Edits to a minibinder against a GreA/GreB C-terminal domain protein

The target was the transcription elongation factor GreA/GreB C-terminal domain-containing protein from a Flavobacteriales bacterium.

Target sequence: MDNPRLIVSEKERDLMRSWIIGHHAPDIQVRNSLDHLYKELESADVRKEEDMPDDVVRVCSIVDVGMPAGRRNDLQLVMHADADLKQNKLSVLSVLGSALIGYRQGASIVWKLPQGDQTITLERVDNSRCDISSLKA

Starting binder sequence: MKKKIKKIKKEEVLKLITQYLMFILGMKGDEKKIKKVYKELKKAIKKAKIETIEDLKKLIKEIKKIFKENDLEEFFDMVDQLEENLIKLLN

Computed backbone of the complex, before any changes:
């Protein structure tokens, strides 16, 4: 079963393309995840900011992500330079961060990994503190 | 009072831990370390006896030791969460 089309704003699409092109991925897993995101952005549902749903994962969302064995709450998606998992700041260019962008709260997201497919669930998306206008490439 | 748990297969425990490790890999990266950790966890689970809650707590302690030896103690709260969820699933 295919994941649904991503929903992104035009600014986010442009920011993510720039970030992906400029990123030196540390390993093949990260590179493959970013290549996949780049491809998904080509066919994404690109919207005006005023038309973005409140429950879609943005480049600065706070999310709760789940799996059968447990969940991680209050992960804040951030630019790669600001990543710090001890402060719950997850890089948008990580394998997990890049897999979440553009999906809605409640979605089940299928990763296609060399070790096998994995399923994660977007339990909560909080965009109340996410200010896209302040983000730069 | 000893509290027996439902019979579970070690492969179910390993499957849940594997999902967890893929989640950790997705946040942290370092595939080489995660593969090493998986091999160590597989050995520990294969040797473990999982018949009581005390047995499960012993296994969780061993998992934490493996995490600590591999600089993954920042994920101890997730290992505690795994323990809680496994206990709930088996009651």
């Amino acid at each position: 079963m295919d994941n649904p089309r991503l929903i992104v704003s035009e600014k986010e699409r442009d920011l993510m393309r720039s970030w992906i092109i400029g990123h030196h991925a540390p390993d093949i897993q990260v590179r493959n995840s970013l290549d996949h995101l780049y491809k998904e952005l080509e066919s994404a549902d690109v919207r005006k900011e005023e038309d973005m749903p409140d429950d879609v994962v943005r480049v600065c969302s706070i999310v709760d992500v789940g799996m059968p064995a447990g969940r991680r709450n209050d992960l804040q998606l951030v630019m790669h330079a600001d990543a710090d998992l001890k402060q719950n700041k997850l890089s948008v260019l990580s394998v997990l961060g890049s897999a979440l962008i553009g999906y809605r709260q409640g979605a089940s997201i299928v990763w296609k990994l060399p070790q096998g497919d994995q399923t994660i669930t977007l339990e909560r998306v909080d965009n109340s503190r996410c200010d896209i206008s302040s983000l730069k490439a | 009072m000893k509290k027996k748990i439902k019979k579970i297969k070690k492969e179910e425990v390993l499957k849940l831990i594997t999902q967890y490790l893929m989640f950790i890999l997705g946040m942290k990266g370092d595939e080489k370390k995660i593969k090493k950790v998986y091999k160590e966890l597989k050995k520990a689970i294969k040797k473990a006896k999982i018949e009581t809650i005390e047995d499960l707590k012993k296994l969780i302690k061993e998992i934490k030791k493996i995490f600590k030896e591999n600089d993954l103690e920042e994920f101890f709260d997730m290992v505690d969460q795994l323990e809680e969820n496994l206990i709930k699933l088996l009651n």

All structures and binding effects described here were computed, and none was measured.

The first mutant put L16F into the starting design, which served as the template, meaning the best design so far. Leu16, in the binder's first helix, rested against target Ala69. Relative to the template, the edit made the predicted interaction neither stronger nor weaker. Phenylalanine kept that contact, and binder Gln19 and Tyr20 gained hydrogen bonds to the Ala69 backbone, to no evident benefit.

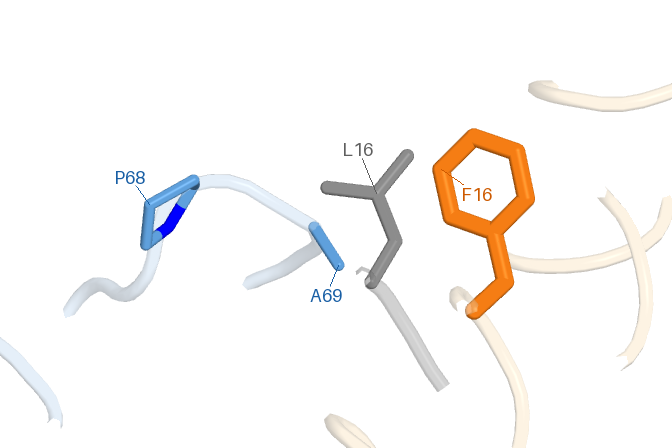
L16F, with the old side chain in gray, the new one in orange, and target Pro68 and Ala69 in blue. Dashes in these pictures mark polar contacts in a single prediction; some don't hold up in repeat predictions, and the text doesn't count them.

L16Q gave the same position beside target Ala69 a polar side chain. The modelled complex was about as stable as before. Glutamine also touched Ala69, and the same neighboring hydrogen bonds appeared. Tolerance of both a ring and an amide suggested that this site was not tightly enclosed.

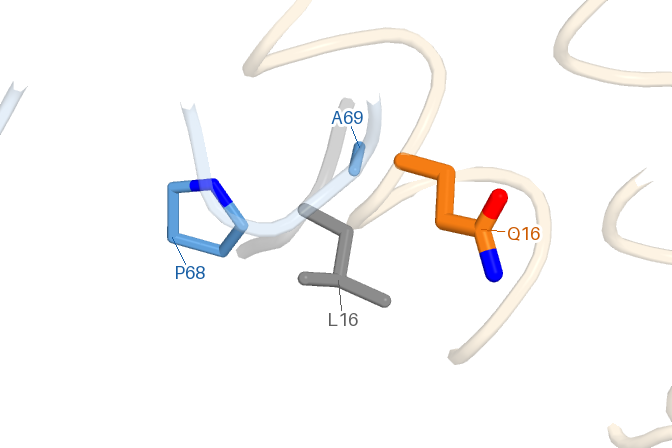
L16Q beside target Pro68 and Ala69.

D30Y replaced a binder loop aspartate that had no lasting contact with the target. Our model estimated that it diminished binding. The mutant could not be placed reliably, so its contacts offered no explanation.

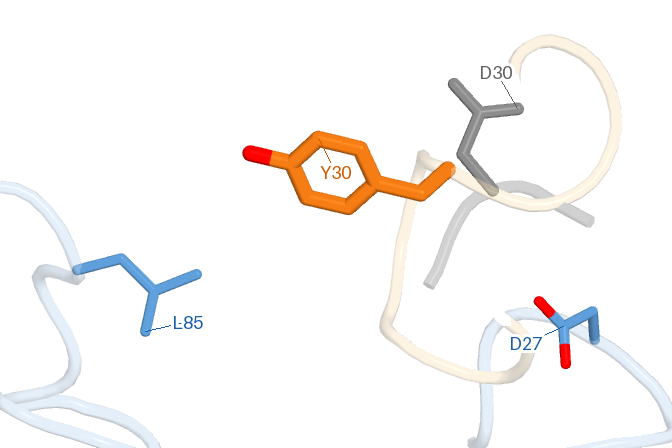
D30Y superimposed on the template's pose, with target Asp27 and Leu85.

Q81S shortened a glutamine in the binder's fourth helix that lay against target Gly70 and Arg71 and hydrogen-bonded to the Arg71 backbone. Predicted binding trailed that of the template. Serine made no consistent contact, probably because it was too short to reach that target strand.

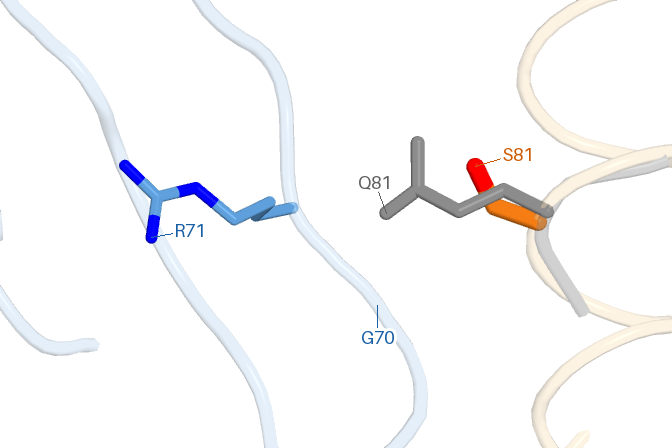
Q81S with target Gly70 and Arg71.

F23V removed a ring from the binder's first helix that sat among target Val65, Met67, Arg72 and Leu96. It made the computed interaction weaker than the template's. Valine kept Met67 and touched target Trp111 but lost the other partners. A small, branched side chain likely filled this mostly hydrophobic patch poorly.

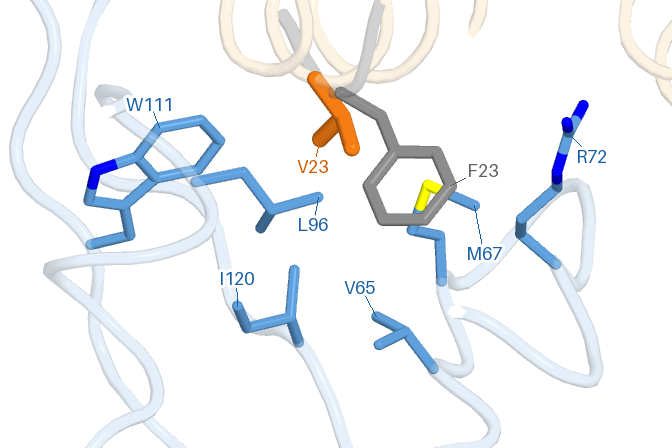
F23V among target Val65, Met67, Arg72, Leu96, Trp111 and Ile120.

M27Y came one turn further along the helix, where binder Met27 touched target Arg72, Leu75, Leu85, Leu90 and Leu96. With this edit, the complex was predicted to be far less stable. No dependable arrangement emerged. A rigid ring with a polar tip may have been hard to accommodate among those leucines.

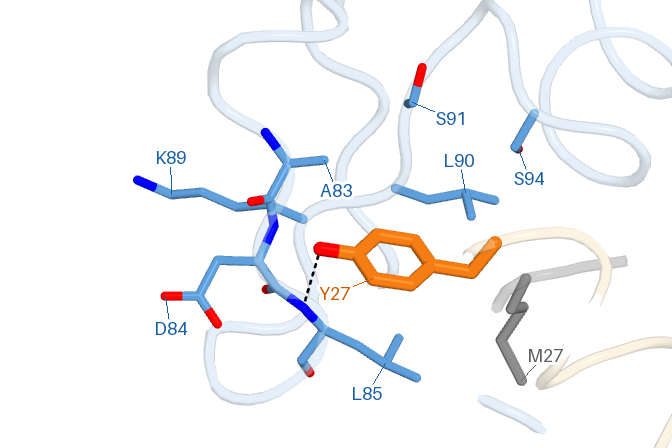
M27Y near target Asp84, Leu85, Lys89, Leu90 and Ser94.

The next mutant combined Y20R and Q81Y. Tyr20, in the binder's first helix, had leaned on target Ala69, while binder Gln81 had held the target strand at Gly70 and Arg71. Our model estimated that the pair greatly diminished binding. Neither new residue could be located with confidence. Losing the glutamine's hydrogen bond plausibly contributed, as with serine, but the two edits could not be separated.

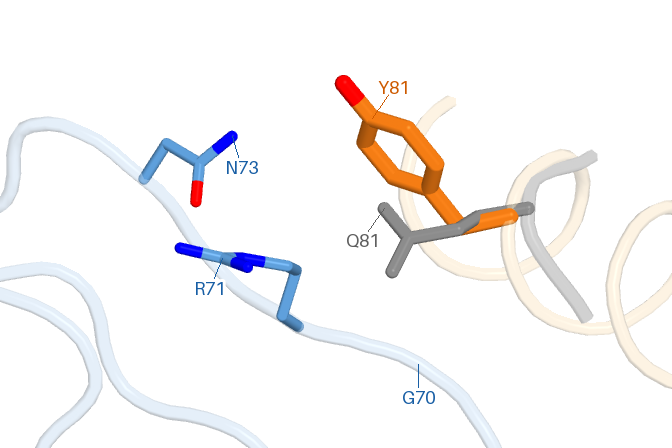
Q81Y from the double mutant, overlaid on the template's pose, with target Gly70, Arg71 and Asn73.

L25K put a charge at a position in the binder's first helix where leucine had made no regular target contact. Predicted binding resembled that of the template. Lysine hydrogen-bonded to target Gln29, and binder Tyr20 to the backbone of target Ala69. Target Arg72 also gained packing from binder Phe75 and a salt bridge with binder Asp77. The new polar pairs may only have repaid the cost of displacing water.

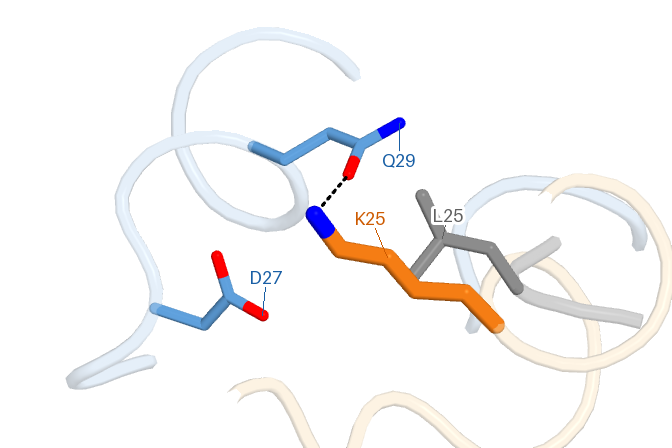
L25K beside target Asp27 and Gln29.

M27V shortened the binder methionine that reached target Arg72 and the leucine cluster. Relative to the template, it made the modelled interaction much weaker. The mutant's placement was uncertain. Valine has little reach and branches next to the backbone, which suits helices poorly, and either property could have mattered.

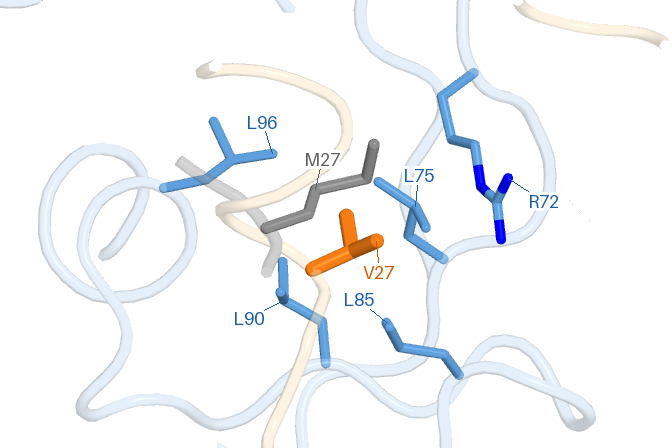
M27V with target Arg72, Leu75, Leu85, Leu90 and Leu96.

E31R reversed the charge of a binder loop glutamate that hydrogen-bonded to target Gln115 but sat near the similarly negative target Asp27. The complex was expected to be about as stable as before. Arginine only grazed target Asp27 and Gln29, so relief of the repulsion may have been offset by the lost hydrogen bond.

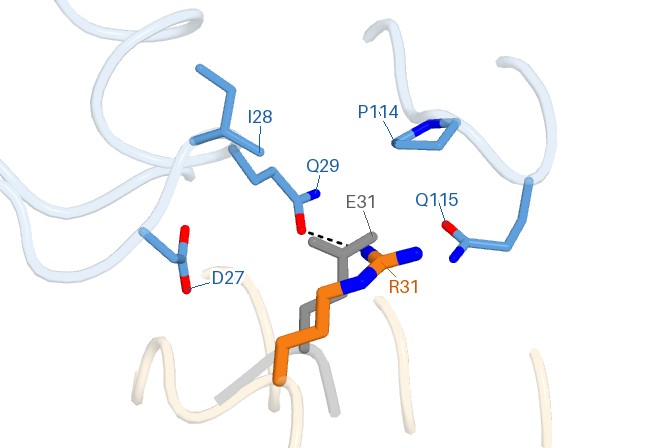
E31R near target Asp27, Ile28, Gln29, Pro114 and Gln115.

F75H changed a binder loop phenylalanine that just brushed target Arg72 and Leu85. The calculation indicated diminished binding. Histidine had no well-defined position against the target, and the faint original contacts did little to explain the loss.

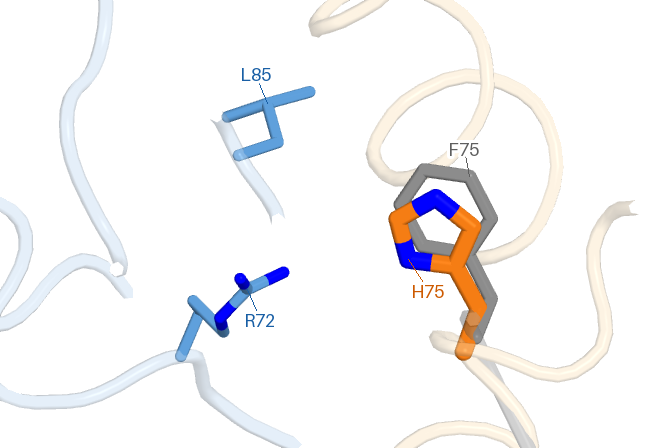
F75H with target Arg72 and Leu85.

F75Y instead added a hydroxyl to that ring at the fringe of target Arg72 and Leu85. Predicted binding fell far behind that of the template, again without a trustworthy placement. Since both more polar rings did worse, Phe75 may have occupied a nonpolar space that helped the binder keep its shape.

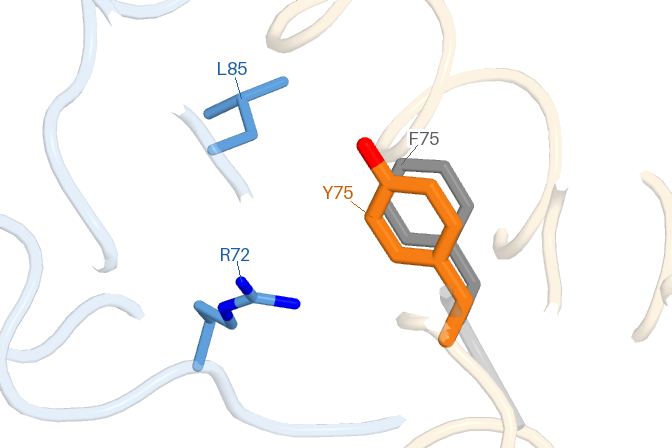
F75Y with target Arg72 and Leu85.

M27Q swapped the binder methionine facing target Arg72 and the leucines for an amide of similar length. It made the predicted interaction weaker than the template's. The geometry was unresolved, but together with tyrosine and valine, the result suggested that the position needed nonpolar character as well as a suitable shape.

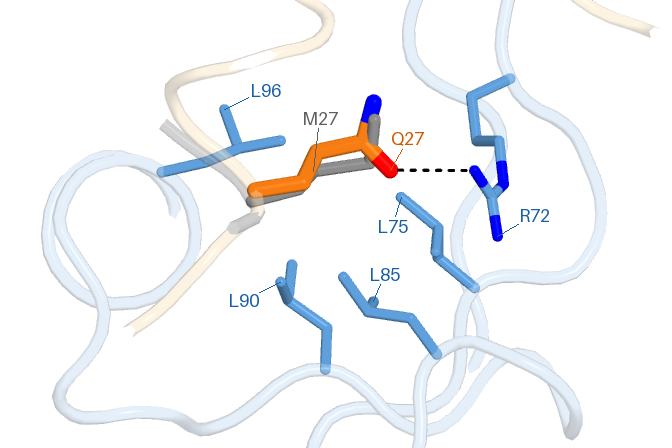
M27Q with target Arg72, Leu75, Leu85, Leu90 and Leu96.

F23I and Q81K came together, altering the binder ring on the target's Val65, Met67 and Leu96 patch and the glutamine bonded to the target's Arg71 backbone. With both, the computed complex was far less stable. Neither side chain could be positioned reliably. Isoleucine may have underfilled the patch, and lysine may have been repelled by the nearby target arginines, but their separate effects were unknown.

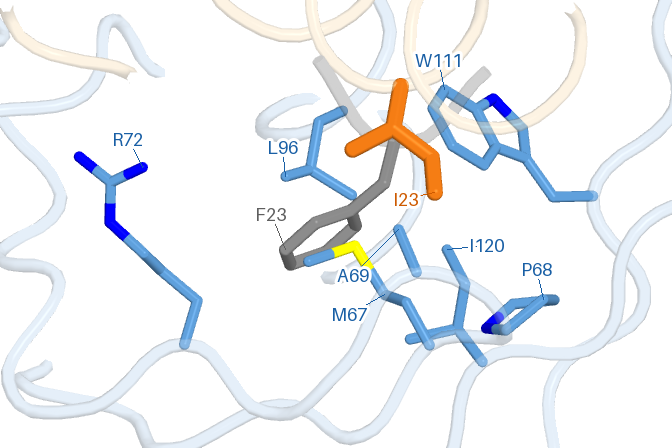
F23I from the double mutant, with target Met67, Arg72, Leu96, Trp111 and Ile120.

F23P put proline in place of the binder ring on that same hydrophobic patch. Our model estimated a large loss of binding and gave no credible bound arrangement. Proline lacks both the ring's bulk and the backbone hydrogen a helix uses, so it probably disturbed the helix as well as the packing.

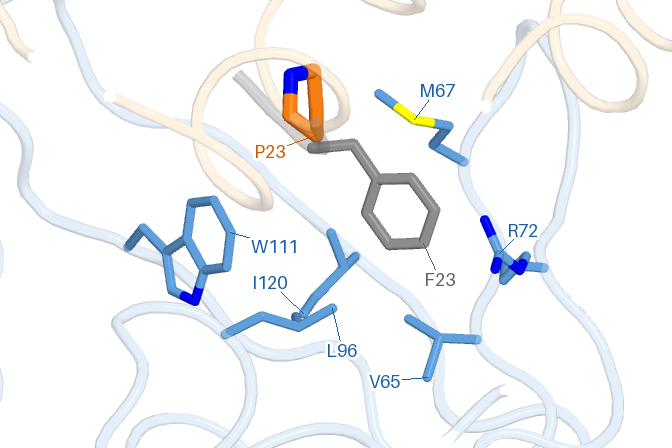
F23P superimposed on the template's pose, with target Val65, Met67, Arg72, Leu96, Trp111 and Ile120.

M27L was made on the still unchanged template, whose methionine touched target Arg72, Leu75, Leu85, Leu90 and Leu96. Predicted binding surpassed that of the template, and this mutant took its place. Leucine touched only Arg72 and Leu96, so the contacts did not explain the gain. It is nonpolar, favors helices and is less flexible than methionine, and it may have steadied this end of the helix in a way tyrosine, valine and glutamine could not.

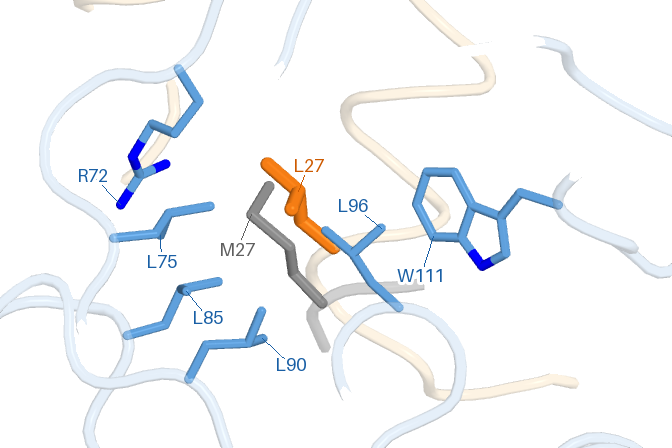
M27L among target Arg72, Leu75, Leu85, Leu90, Leu96 and Trp111.

G29D added a side chain to a binder loop glycine that had only skimmed target Asp27. Relative to the Leu27 template, it made the predicted interaction stronger, and it was carried forward. Aspartate settled against target Val30, Ser94 and Val95 and hydrogen-bonded to the Val95 backbone. A short carboxylate is well suited to accepting a bond from a backbone amide, and replacing glycine may also have stiffened the loop.

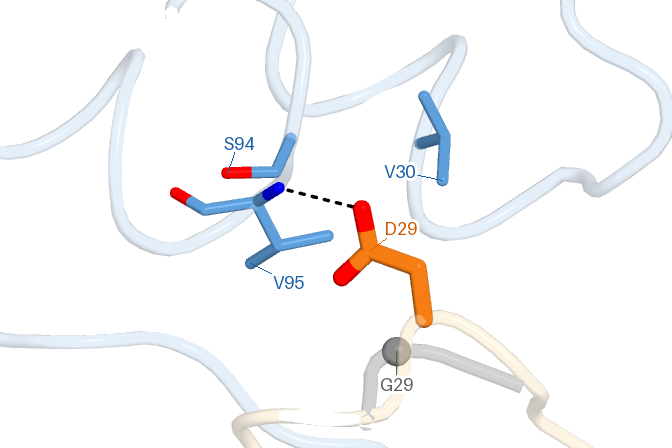
G29D with target Val30, Ser94 and Val95.

Y20W and D30Y were then added together. In this template, binder Tyr20 lay on target Ala69 and Gly70, and binder Asp30 made glancing contact with target Asp27. The complex was predicted to be more stable, and the double mutant became the template. Trp20 spread across target Met67, Ala69, Gly70 and Arg71, while Tyr30 met target Gln29, Val95, Leu113 and Pro114. Binder Gln19 gained contact with target Met67, and binder Phe23 with target Leu96. Binder Glu31 lost its contact with target Pro114, along with both a backbone hydrogen bond and a like-charge approach to target Asp27.

Both rings probably buried more surface, but neither edit could be credited alone. D30Y had lowered predicted binding in the starting design, so its effect may have depended on Trp20 or on a loop already reshaped by Leu27 and Asp29.

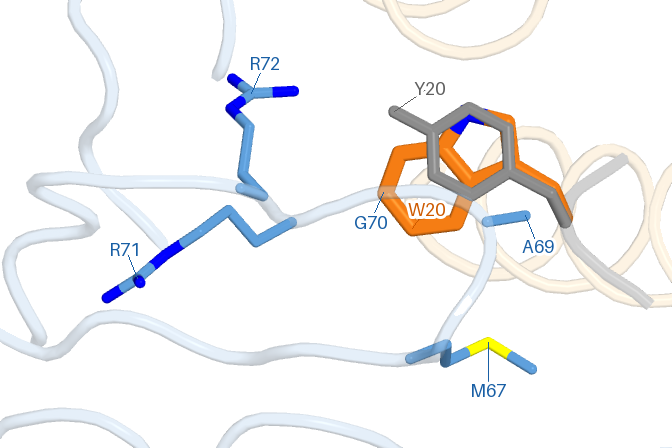
Y20W from the double mutant, with target Met67, Ala69, Gly70, Arg71 and Arg72.

E74Y replaced a binder loop glutamate that lay against target Lys86. Our model estimated that it sharply diminished binding, and it was not kept. Tyrosine still touched Lys86, and binder Leu27 and Lys28 picked up target Leu85, but binder Gln19 lost target Met67 and binder Phe23 lost target Ile120. Removing a negative charge beside the lysine, or a shift away from the hydrophobic patch, could have been responsible.

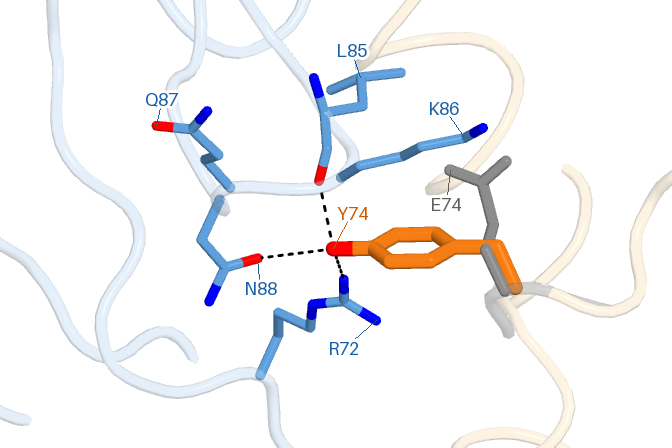
E74Y near target Arg72, Leu85, Lys86, Gln87 and Asn88.

The best design overall carried Y20W, M27L, G29D and D30Y. Its predicted binding was far better than that of the starting design, and its interface was modelled with confidence.

Final binder sequence: MKKKIKKIKKEEVLKLITQWLMFILGLKDYEKKIKKVYKELKKAIKKAKIETIEDLKKLIKEIKKIFKENDLEEFFDMVDQLEENLIKLLN

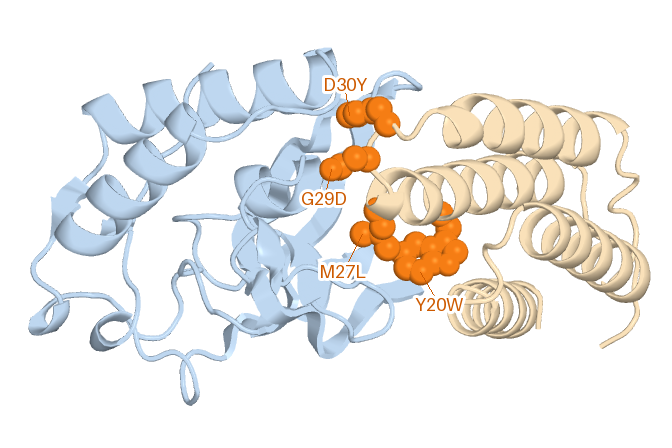
The whole final complex, with the target in pale blue, the binder in pale orange, and side chains that differ from the start as orange spheres.

Taken together, the predictions favored a binder that covered the target's hydrophobic surface with large side chains. Phenylalanine at binder position 23 was central, finally touching target Val65, Met67, Arg72, Leu96, Trp111 and Ile120. Tryptophan at 20 and tyrosine at 30 were favored as a pair, in the presence of Leu27 and Asp29. Position 27 preferred leucine, although it was not among the steady contacts of the final complex and may have played a supporting role. Binder Met22, Tyr38 and Met78 also packed against the target but were never varied.

Around that center, the predictions favored polar side chains that reached the target's backbone: binder Asp29 to target Val95, and binder Gln81 to target Arg71, with the untested binder Asn85 bonding similarly to target Ala69. They also favored keeping binder Glu74 beside target Lys86 and leaving binder Phe75 alone, whereas the edits tried at binder positions 16, 25 and 31 made little difference. What they argued against was valine or proline at 23, a polar, aromatic or short branched residue at 27, a shortened side chain at 81, a more polar ring at 75, and tyrosine in place of the acid at 74.